Fitting a small binder to a DF family protein

A surface that mixes exposed hydrocarbon, positive charge and free backbone groups poses a chemical problem: a binder must cover the greasy parts while replacing the hydrogen bonds that polar groups make with water. Such a surface is found on the target here, a DF family (seleno)protein from Actinomycetes, possibly one domain of it. The structures and all effects on binding described below come from computer prediction, with no laboratory test behind them.

Target sequence: MLIQVVYFEGCPNWQITHRRLLTALEATGHAGVTVDLVAVGSPEAAAAAGFAGSPTVLVDGRDLFPDAAPVTELACRVYRSPQGLSGSPSPEVLVAALNDLPTAV

Starting binder sequence: SNLSDEEALAIVERIYDENGGTLYVSERDVEEFMSKYWTADEDDEDAYDRQFQKLLIFVLIKWLEQQ

Structure prediction before any mutation:
Amino acid sequence: MLIQVVYFEGCPNWQITHRRLLTALEATGHAGVTVDLVAVGSPEAAAAAGFAGSPTVLVDGRDLFPDAAPVTELACRVYRSPQGLSGSPSPEVLVAALNDLPTAV
Amino acid sequence: SNLSDEEALAIVERIYDENGGTLYVSERDVEEFMSKYWTADEDDEDAYDRQFQKLLIFVLIKWLEQQ
Repeated sequence: MLIQVVYFEGCPNWQITHRRLLTALEATGHAGVTVDLVAVGSPEAAAAAGFAGSPTVLVDGRDLFPDAAPVTELACRVYRSPQGLSGSPSPEVLVAALNDLPTAV
Repeated sequence: SNLSDEEALAIVERIYDENGGTLYVSERDVEEFMSKYWTADEDDEDAYDRQFQKLLIFVLIKWLEQQ
């Protein structure tokens, strides 16, 4: 399992997303899975990385939150959480999404 | 406009929902906000969410002033 946080340096929430993601991986039985941080600095890099706004969380190259449209412009992504709109998936949202991942057959 | 933070955030949430659960903040708007207002302490996780909500209010007010 390859997990990536694709981010634009100008959006500050990639740091909190990384911390939340590591905690959620432990809580969902994925302890020891590493998370790669992938910075994008151009529309071309964003398109190549599967960027859908910063931060984007990819699991094996697929957006963990698949309702997002691809975004080639450098922009901050808005997430919904139980507490309102945020610049990062909440811990609760990350746990739910990780638990919904298909298991290997 | 003299919107309270609560009123402004409710409007942003309506826009988010009307866009099918998608919304983005442009690099230009983030850069302007960060240069003037960002104060989140990296050790305070709740501060990130509070500051991002202030960013959303900032963007909404700019948009309203242009109408």

The binder has 67 residues, with three helices and a short strand. Its first helix lies against the target's Val78, Arg80 and Leu85, and its strand runs beside target Cys76. Its third helix reaches both the target loop around Ser86 and the target helix bearing Ile16, Arg19 and Arg20. Each trial mutates the best binder so far, called the parent, and is compared with it.

Trial 1 makes E42P in the loop before the third helix, where Glu42 hydrogen bonds through its backbone to target Arg19. Predicted binding is improved, and this design becomes the parent. Pro42 keeps the same bond, so contacts do not explain the gain. Proline restricts backbone rotation and may hold the loop in a useful shape.

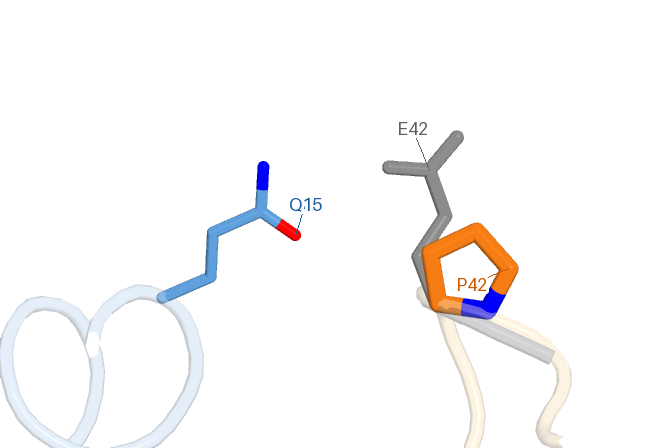
E42P is shown near target Gln15, with the old side chain gray, the new one orange and target residues blue. In every panel, a dashed line is a polar contact in that particular model; only those that persist from model to model count as bonds in the text.

Trial 2 tests E13N in the first helix. Glu13 forms a salt bridge with target Arg80 and rests on target Leu85. Predicted binding is essentially unchanged, so the parent stays. Asn13 hydrogen bonds to the arginine and still touches the leucine, suggesting that a neutral polar partner can serve here.

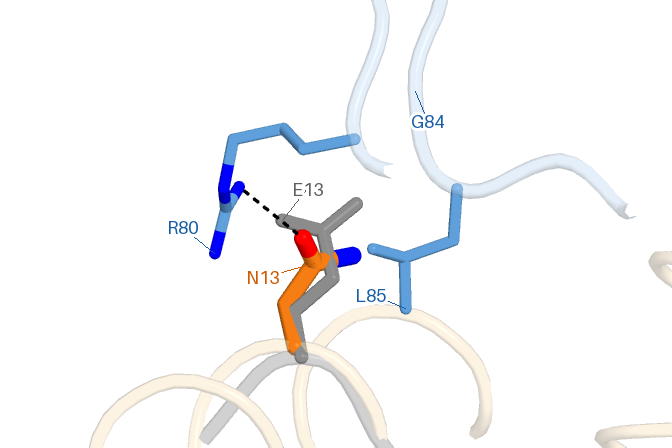
E13N is shown with target Arg80, Gly84 and Leu85.

Trial 3, Y16F, removes the hydroxyl from a first-helix ring that lies against target Val78, Arg80 and Leu85. The calculation shows no real preference, and the mutation is set aside. Phe16 touches the same residues, so the hydroxyl appears dispensable.

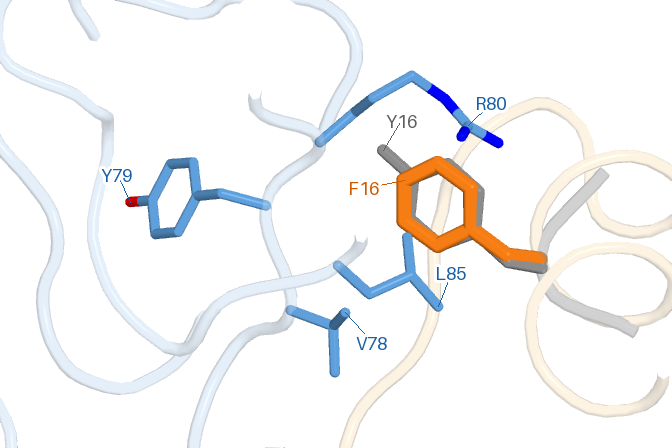
Y16F is shown with target Val78, Tyr79, Arg80 and Leu85.

Trial 4 combines Y16F with T22V and D49F. Tyr16 sits as before, and Thr22, in a loop, grazes target Asp67 and Ala68. Asp49, in the third helix, pairs with target Arg20 and hydrogen bonds to target Ser86. The set is predicted to boost binding, and all three mutations enter the parent.

Phe16 and Val22 touch what their predecessors did, while Phe49 trades polar bonds for packing against target Gln83, Gly84 and Ser86. Binder Tyr24 also reaches target Ala75, and binder Phe52 reaches target Asn13. Broader packing may help, but no single mutation can take the credit.

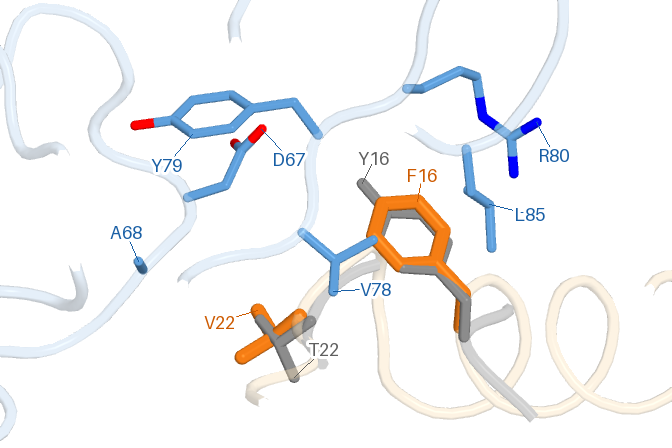
Y16F and T22V are shown with target Asp67, Ala68, Val78, Arg80 and Leu85.

Trial 5 introduces E13T, F16L and E45S. In this parent Glu13 rests on target Leu85, and Phe16 covers target Val78, Arg80 and Leu85. Glu45, in the third helix, touches target Ile16 and forms salt bridges with target Arg19 and Arg20. Predicted affinity decreases sharply, and the set is dropped. Thr13 only brushes the leucine, Leu16 retains just Arg80, and Ser45 keeps Ile16 but loses the salt bridges. Both thinner packing and lost charge pairing could contribute.

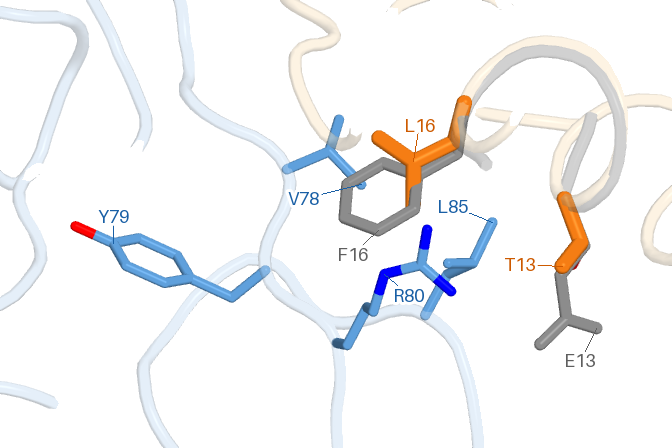
F16L and E13T are shown with target Val78, Tyr79, Arg80 and Leu85.

Trial 6 groups E13N, F16L and M34I. Glu13 and Phe16 share target Leu85, while Met34, in the second helix, touches target Pro12. The calculation disfavors the combination, so the parent stands. Asn13 hydrogen bonds to target Arg80 and Ile34 keeps the proline contact, but Leu16 again misses target Val78 and Leu85. Since E13N was neutral earlier, the lost ring is a reasonable suspect, though F16L is never tested alone.

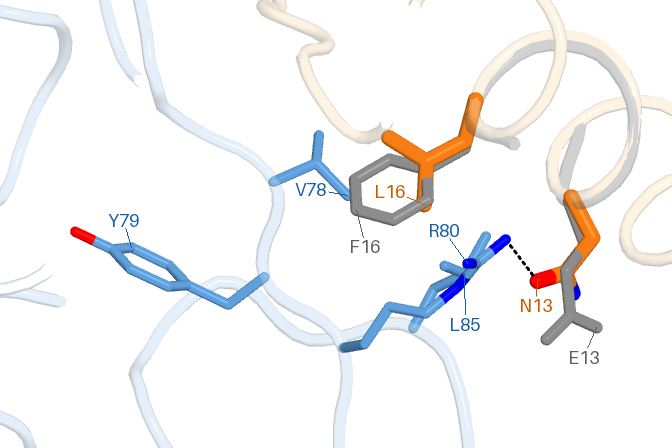
F16L and E13N are shown with target Val78, Tyr79, Arg80 and Leu85.

Trial 7 makes D43G at a loop residue that only skims target Arg19. Predicted binding stays about level, and Asp43 is retained. Gly43 is just as loosely engaged, which suggests that this side chain contributes little in this parent.

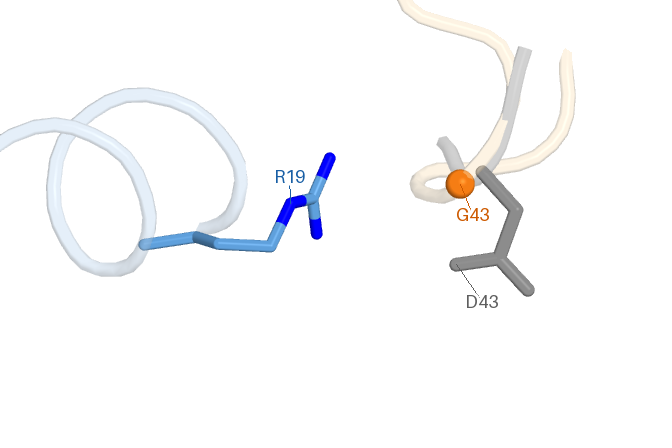
D43G is shown with target Arg19.

Trial 8 tests F52L in the third helix, where Phe52 spans target Asn13, Val78, Ser86 and Gly87. The mutation is predicted to diminish binding and is not kept. Leu52 reaches only the serine and glycine. Leucine is also hydrophobic, so the likely shortfall is in size and shape.

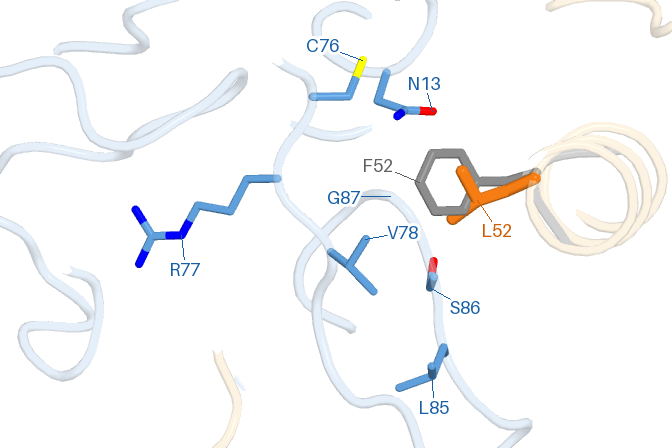
F52L is shown with target Asn13, Val78, Ser86 and Gly87.

Trial 9 places L23N just before the binder's strand. Leu23 packs against target Val78 and shares a backbone hydrogen bond with it. Predicted binding is reduced, leaving the parent in place. Asn23 preserves both interactions, and binder Tyr24 even gains contacts with target Ala52 and Ala69. The contacts alone do not account for the loss, although an amide is probably a poorer neighbor for valine than leucine is.

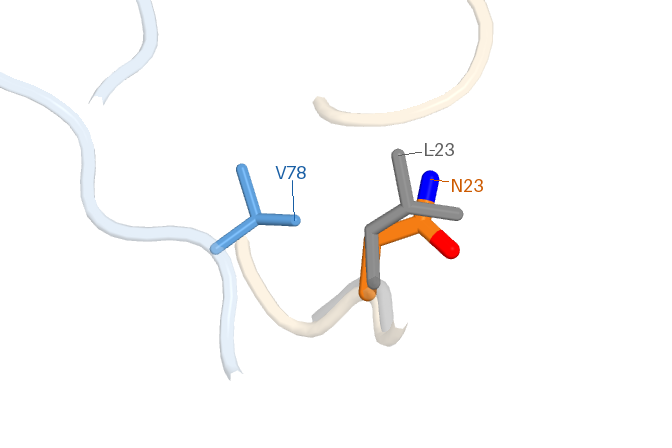
L23N is shown with target Val78.

Trial 10, E6A, alters a first-helix residue with no lasting target contact. Predicted affinity hardly moves, and the parent is kept. Ala6 also stays clear of the target, consistent with a position outside the interface.

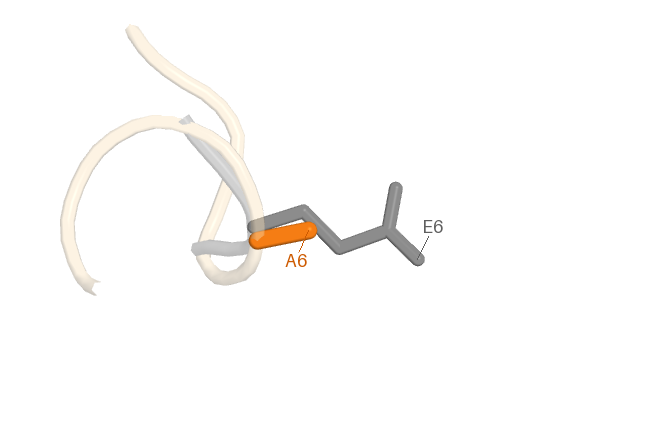
E6A is shown with no target residue close enough to draw.

Trial 11 brings together V22I, L23F and F49H. Val22 grazes target Asp67 and Ala68, Leu23 holds target Val78, and Phe49 lies on target Gln83, Gly84 and Ser86. The calculation strongly disfavors the set, which is discarded. Ile22 makes no steady contact, and Phe23 loses the backbone bond and most of its packing. His49 touches only Gln83, bonding to its backbone, while binder Gln53 loses its bond to the backbone of target Leu85. A bulky ring at 23 may disturb backbone pairing, but the three effects cannot be separated.

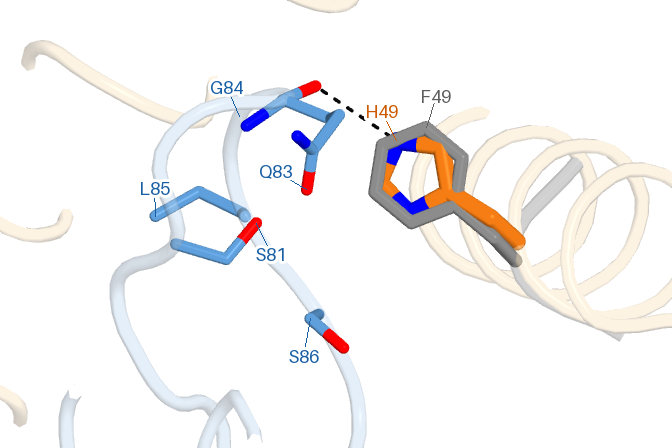
F49H is shown with target Gln83, Gly84, Leu85 and Ser86.

Trial 12 makes L23I, swapping the leucine on target Val78 for its isomer. Predicted affinity decreases, so Leu23 remains. Ile23 keeps the backbone bond and the packing, though neighboring Tyr24 loses touch with target Ala75. Isoleucine branches closer to the backbone and may fit less comfortably. Together with the asparagine result, this points to shape mattering as well as hydrophobicity.

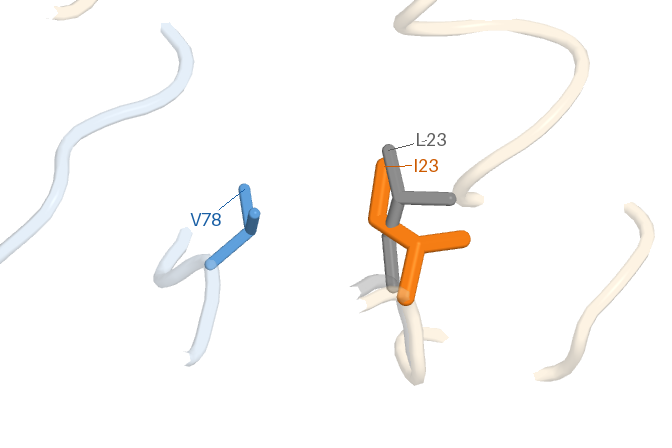
L23I is shown with target Val78.

Trial 13 tries F52T on the ring that spans target Asn13, Val78, Ser86 and Gly87. The mutation is disfavored by the calculation and left behind. Thr52 touches only the serine. Like leucine, it seems too small to bridge the two target segments that carry Val78 and Ser86.

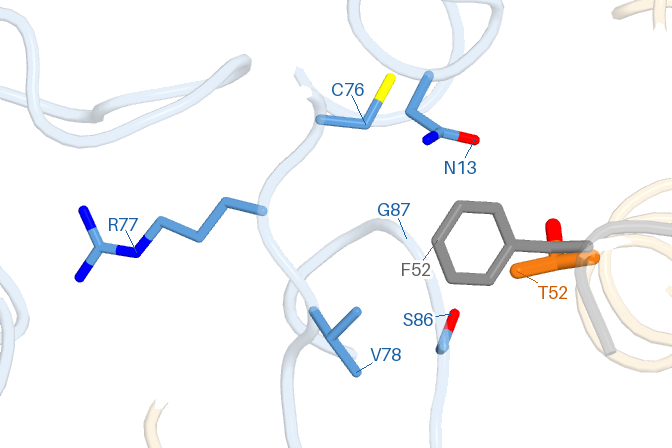
F52T is shown with target Asn13, Val78, Ser86 and Gly87.

Trial 14 changes the third helix with E45R, Y48R and F49M. Glu45 touches target Ile16 and pairs with target Arg19 and Arg20. Tyr48 rests on target Pro12 and Ile16, bonding to the proline's backbone, and Phe49 covers the target loop around Gly84. Predicted binding is reduced, and none of these is adopted.

Met49 preserves the loop contacts, and Arg48 hydrogen bonds to target Pro12 and Asn13. Both new arginines miss Ile16, however, and Arg45 puts positive charge beside target Arg20. Binder Met34 and Pro42 lose their contacts too. Repulsion and lost packing are both plausible causes.

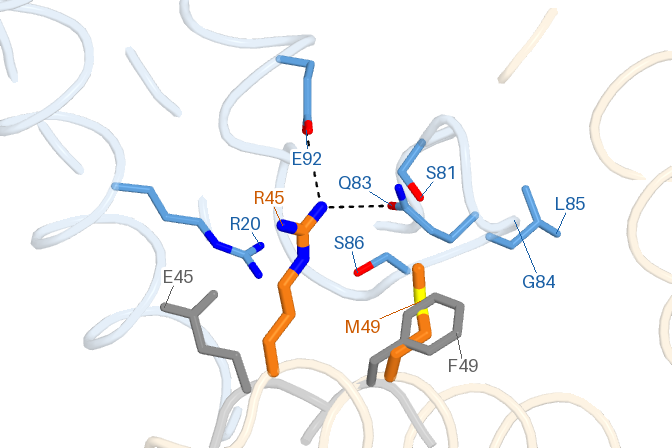
F49M and E45R are shown with target Arg20, Gln83, Gly84 and Ser86.

Trial 15 applies Y48R, F49R and Q53R to the same helix. Tyr48 contacts target Pro12 and Ile16, Phe49 contacts target Gln83, Gly84 and Ser86, and Gln53 bonds to the backbone of target Leu85. The trio is predicted to diminish binding, so the parent carries on. Arg48 keeps only its packing on the proline, Arg49 scarcely reaches Gln83, and Arg53 bonds to that glutamine's backbone. Long cationic side chains probably cover this arginine-flanked surface poorly.

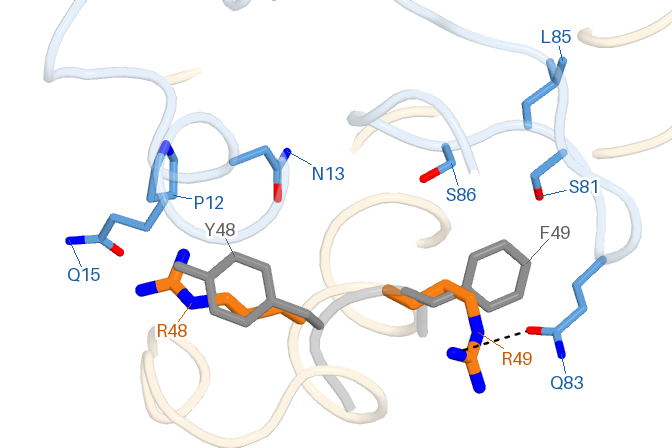
Y48R and F49R are shown with target Pro12, Asn13, Gln83 and Ser86.

Trial 16 makes V25S in the binder's strand, where Val25 pairs backbone to backbone with target Cys76. Predicted affinity decreases steeply, and the valine stays. Ser25 loses that bond, binder Leu23 loses its backbone bond to target Val78, and binder Tyr24 slips off target Gly53 and Arg77. Valine favors an extended strand more than serine does, so its side chain probably keeps this whole segment positioned for pairing.

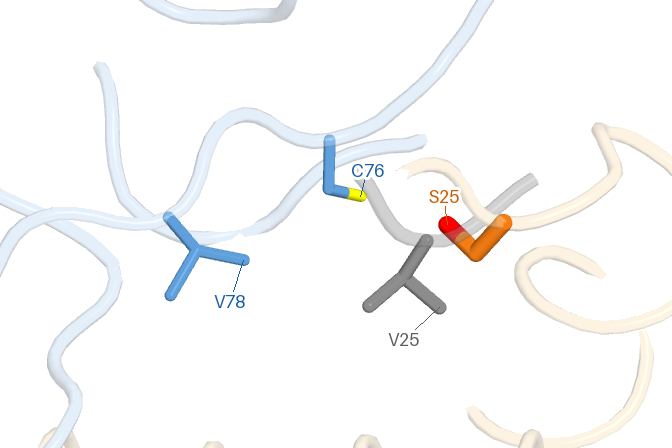
V25S is shown with target Cys76 and Val78.

Trial 17, F52E, puts a charge in place of the ring lying on target Asn13, Val78, Ser86 and Gly87. Predicted binding is greatly reduced, and Phe52 is retained. Glu52 hydrogen bonds to the serine and the glycine backbone but misses the valine, as leucine and threonine did. The new bonds apparently cannot repay both the lost packing and the cost of stripping water from a carboxylate.

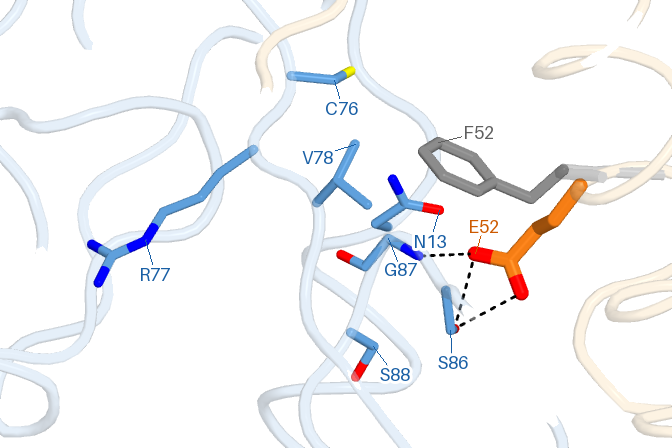
F52E is shown with target Asn13, Val78, Ser86 and Gly87.

Trial 18 tests F49E, replacing the ring on target Gln83, Gly84 and Ser86. Predicted binding is about the same, so Phe49 stays. Glu49 pairs with target Arg20 and hydrogen bonds to Ser86, as the original aspartate did, while binder Gln53 loses its bond to target Leu85. This position seems to accept either packing or charge pairing, another reason not to credit D49F alone for trial 4.

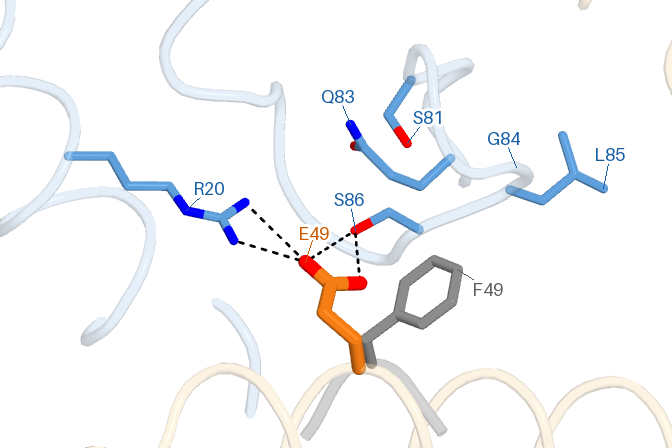
F49E is shown with target Arg20, Gln83, Gly84 and Ser86.

Trial 19 makes Y48V. Tyr48 packs against target Pro12 and Ile16 and hydrogen bonds to the proline's backbone. The calculation favors the mutation, and it is carried forward. Val48 keeps only the isoleucine contact. Elsewhere, binder Tyr24 gains a bond to the backbone of target Ala69, and binder Phe52 leaves target Asn13. The smaller side chain may let the binder settle better, though the contacts give no clear explanation.

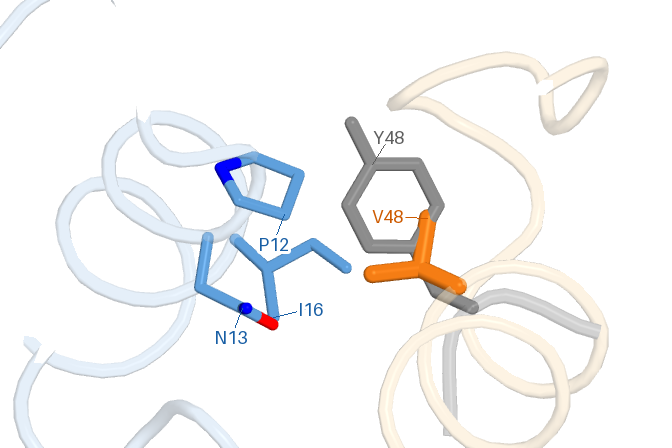
Y48V is shown with target Pro12, Asn13 and Ile16.

That design is the best overall, carrying Y16F, T22V, E42P, Y48V and D49F. It is predicted to bind far better than the starting binder, and its interface is modelled with confidence.

Final binder sequence: SNLSDEEALAIVERIFDENGGVLYVSERDVEEFMSKYWTADPDDEDAVFRQFQKLLIFVLIKWLEQQ

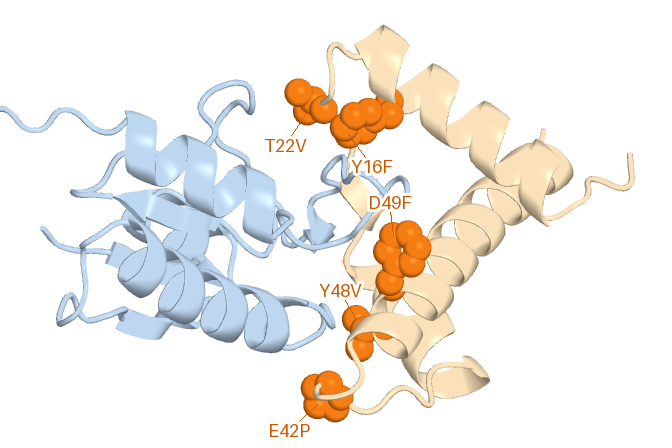
The final complex is shown with the target pale blue, the binder pale orange and the side chains that differ from the start as orange spheres.

For this target, the predictions favor backbone pairing with Cys76 and Val78, supported by valine at binder position 25 and leucine at 23. Around the target's Val78 and its Leu85 to Gly87 loop, they favor aromatic rings: phenylalanine at 52 and, on less direct evidence, phenylalanine or tyrosine at 16. Near the target's helix, they favor proline at 42, a compact valine at 48 against Ile16, and probably an acid at 45 facing Arg19 and Arg20.

There is more freedom at binder positions 6 and 43, while 13 accepts glutamate or asparagine and 49 accepts phenylalanine or glutamate. The predictions argue against serine at 25, asparagine or isoleucine at 23, smaller or charged residues at 52, and clusters of arginine on the third helix. Throughout, they favor a side chain whose shape and chemistry suit its surroundings over one that merely adds contacts.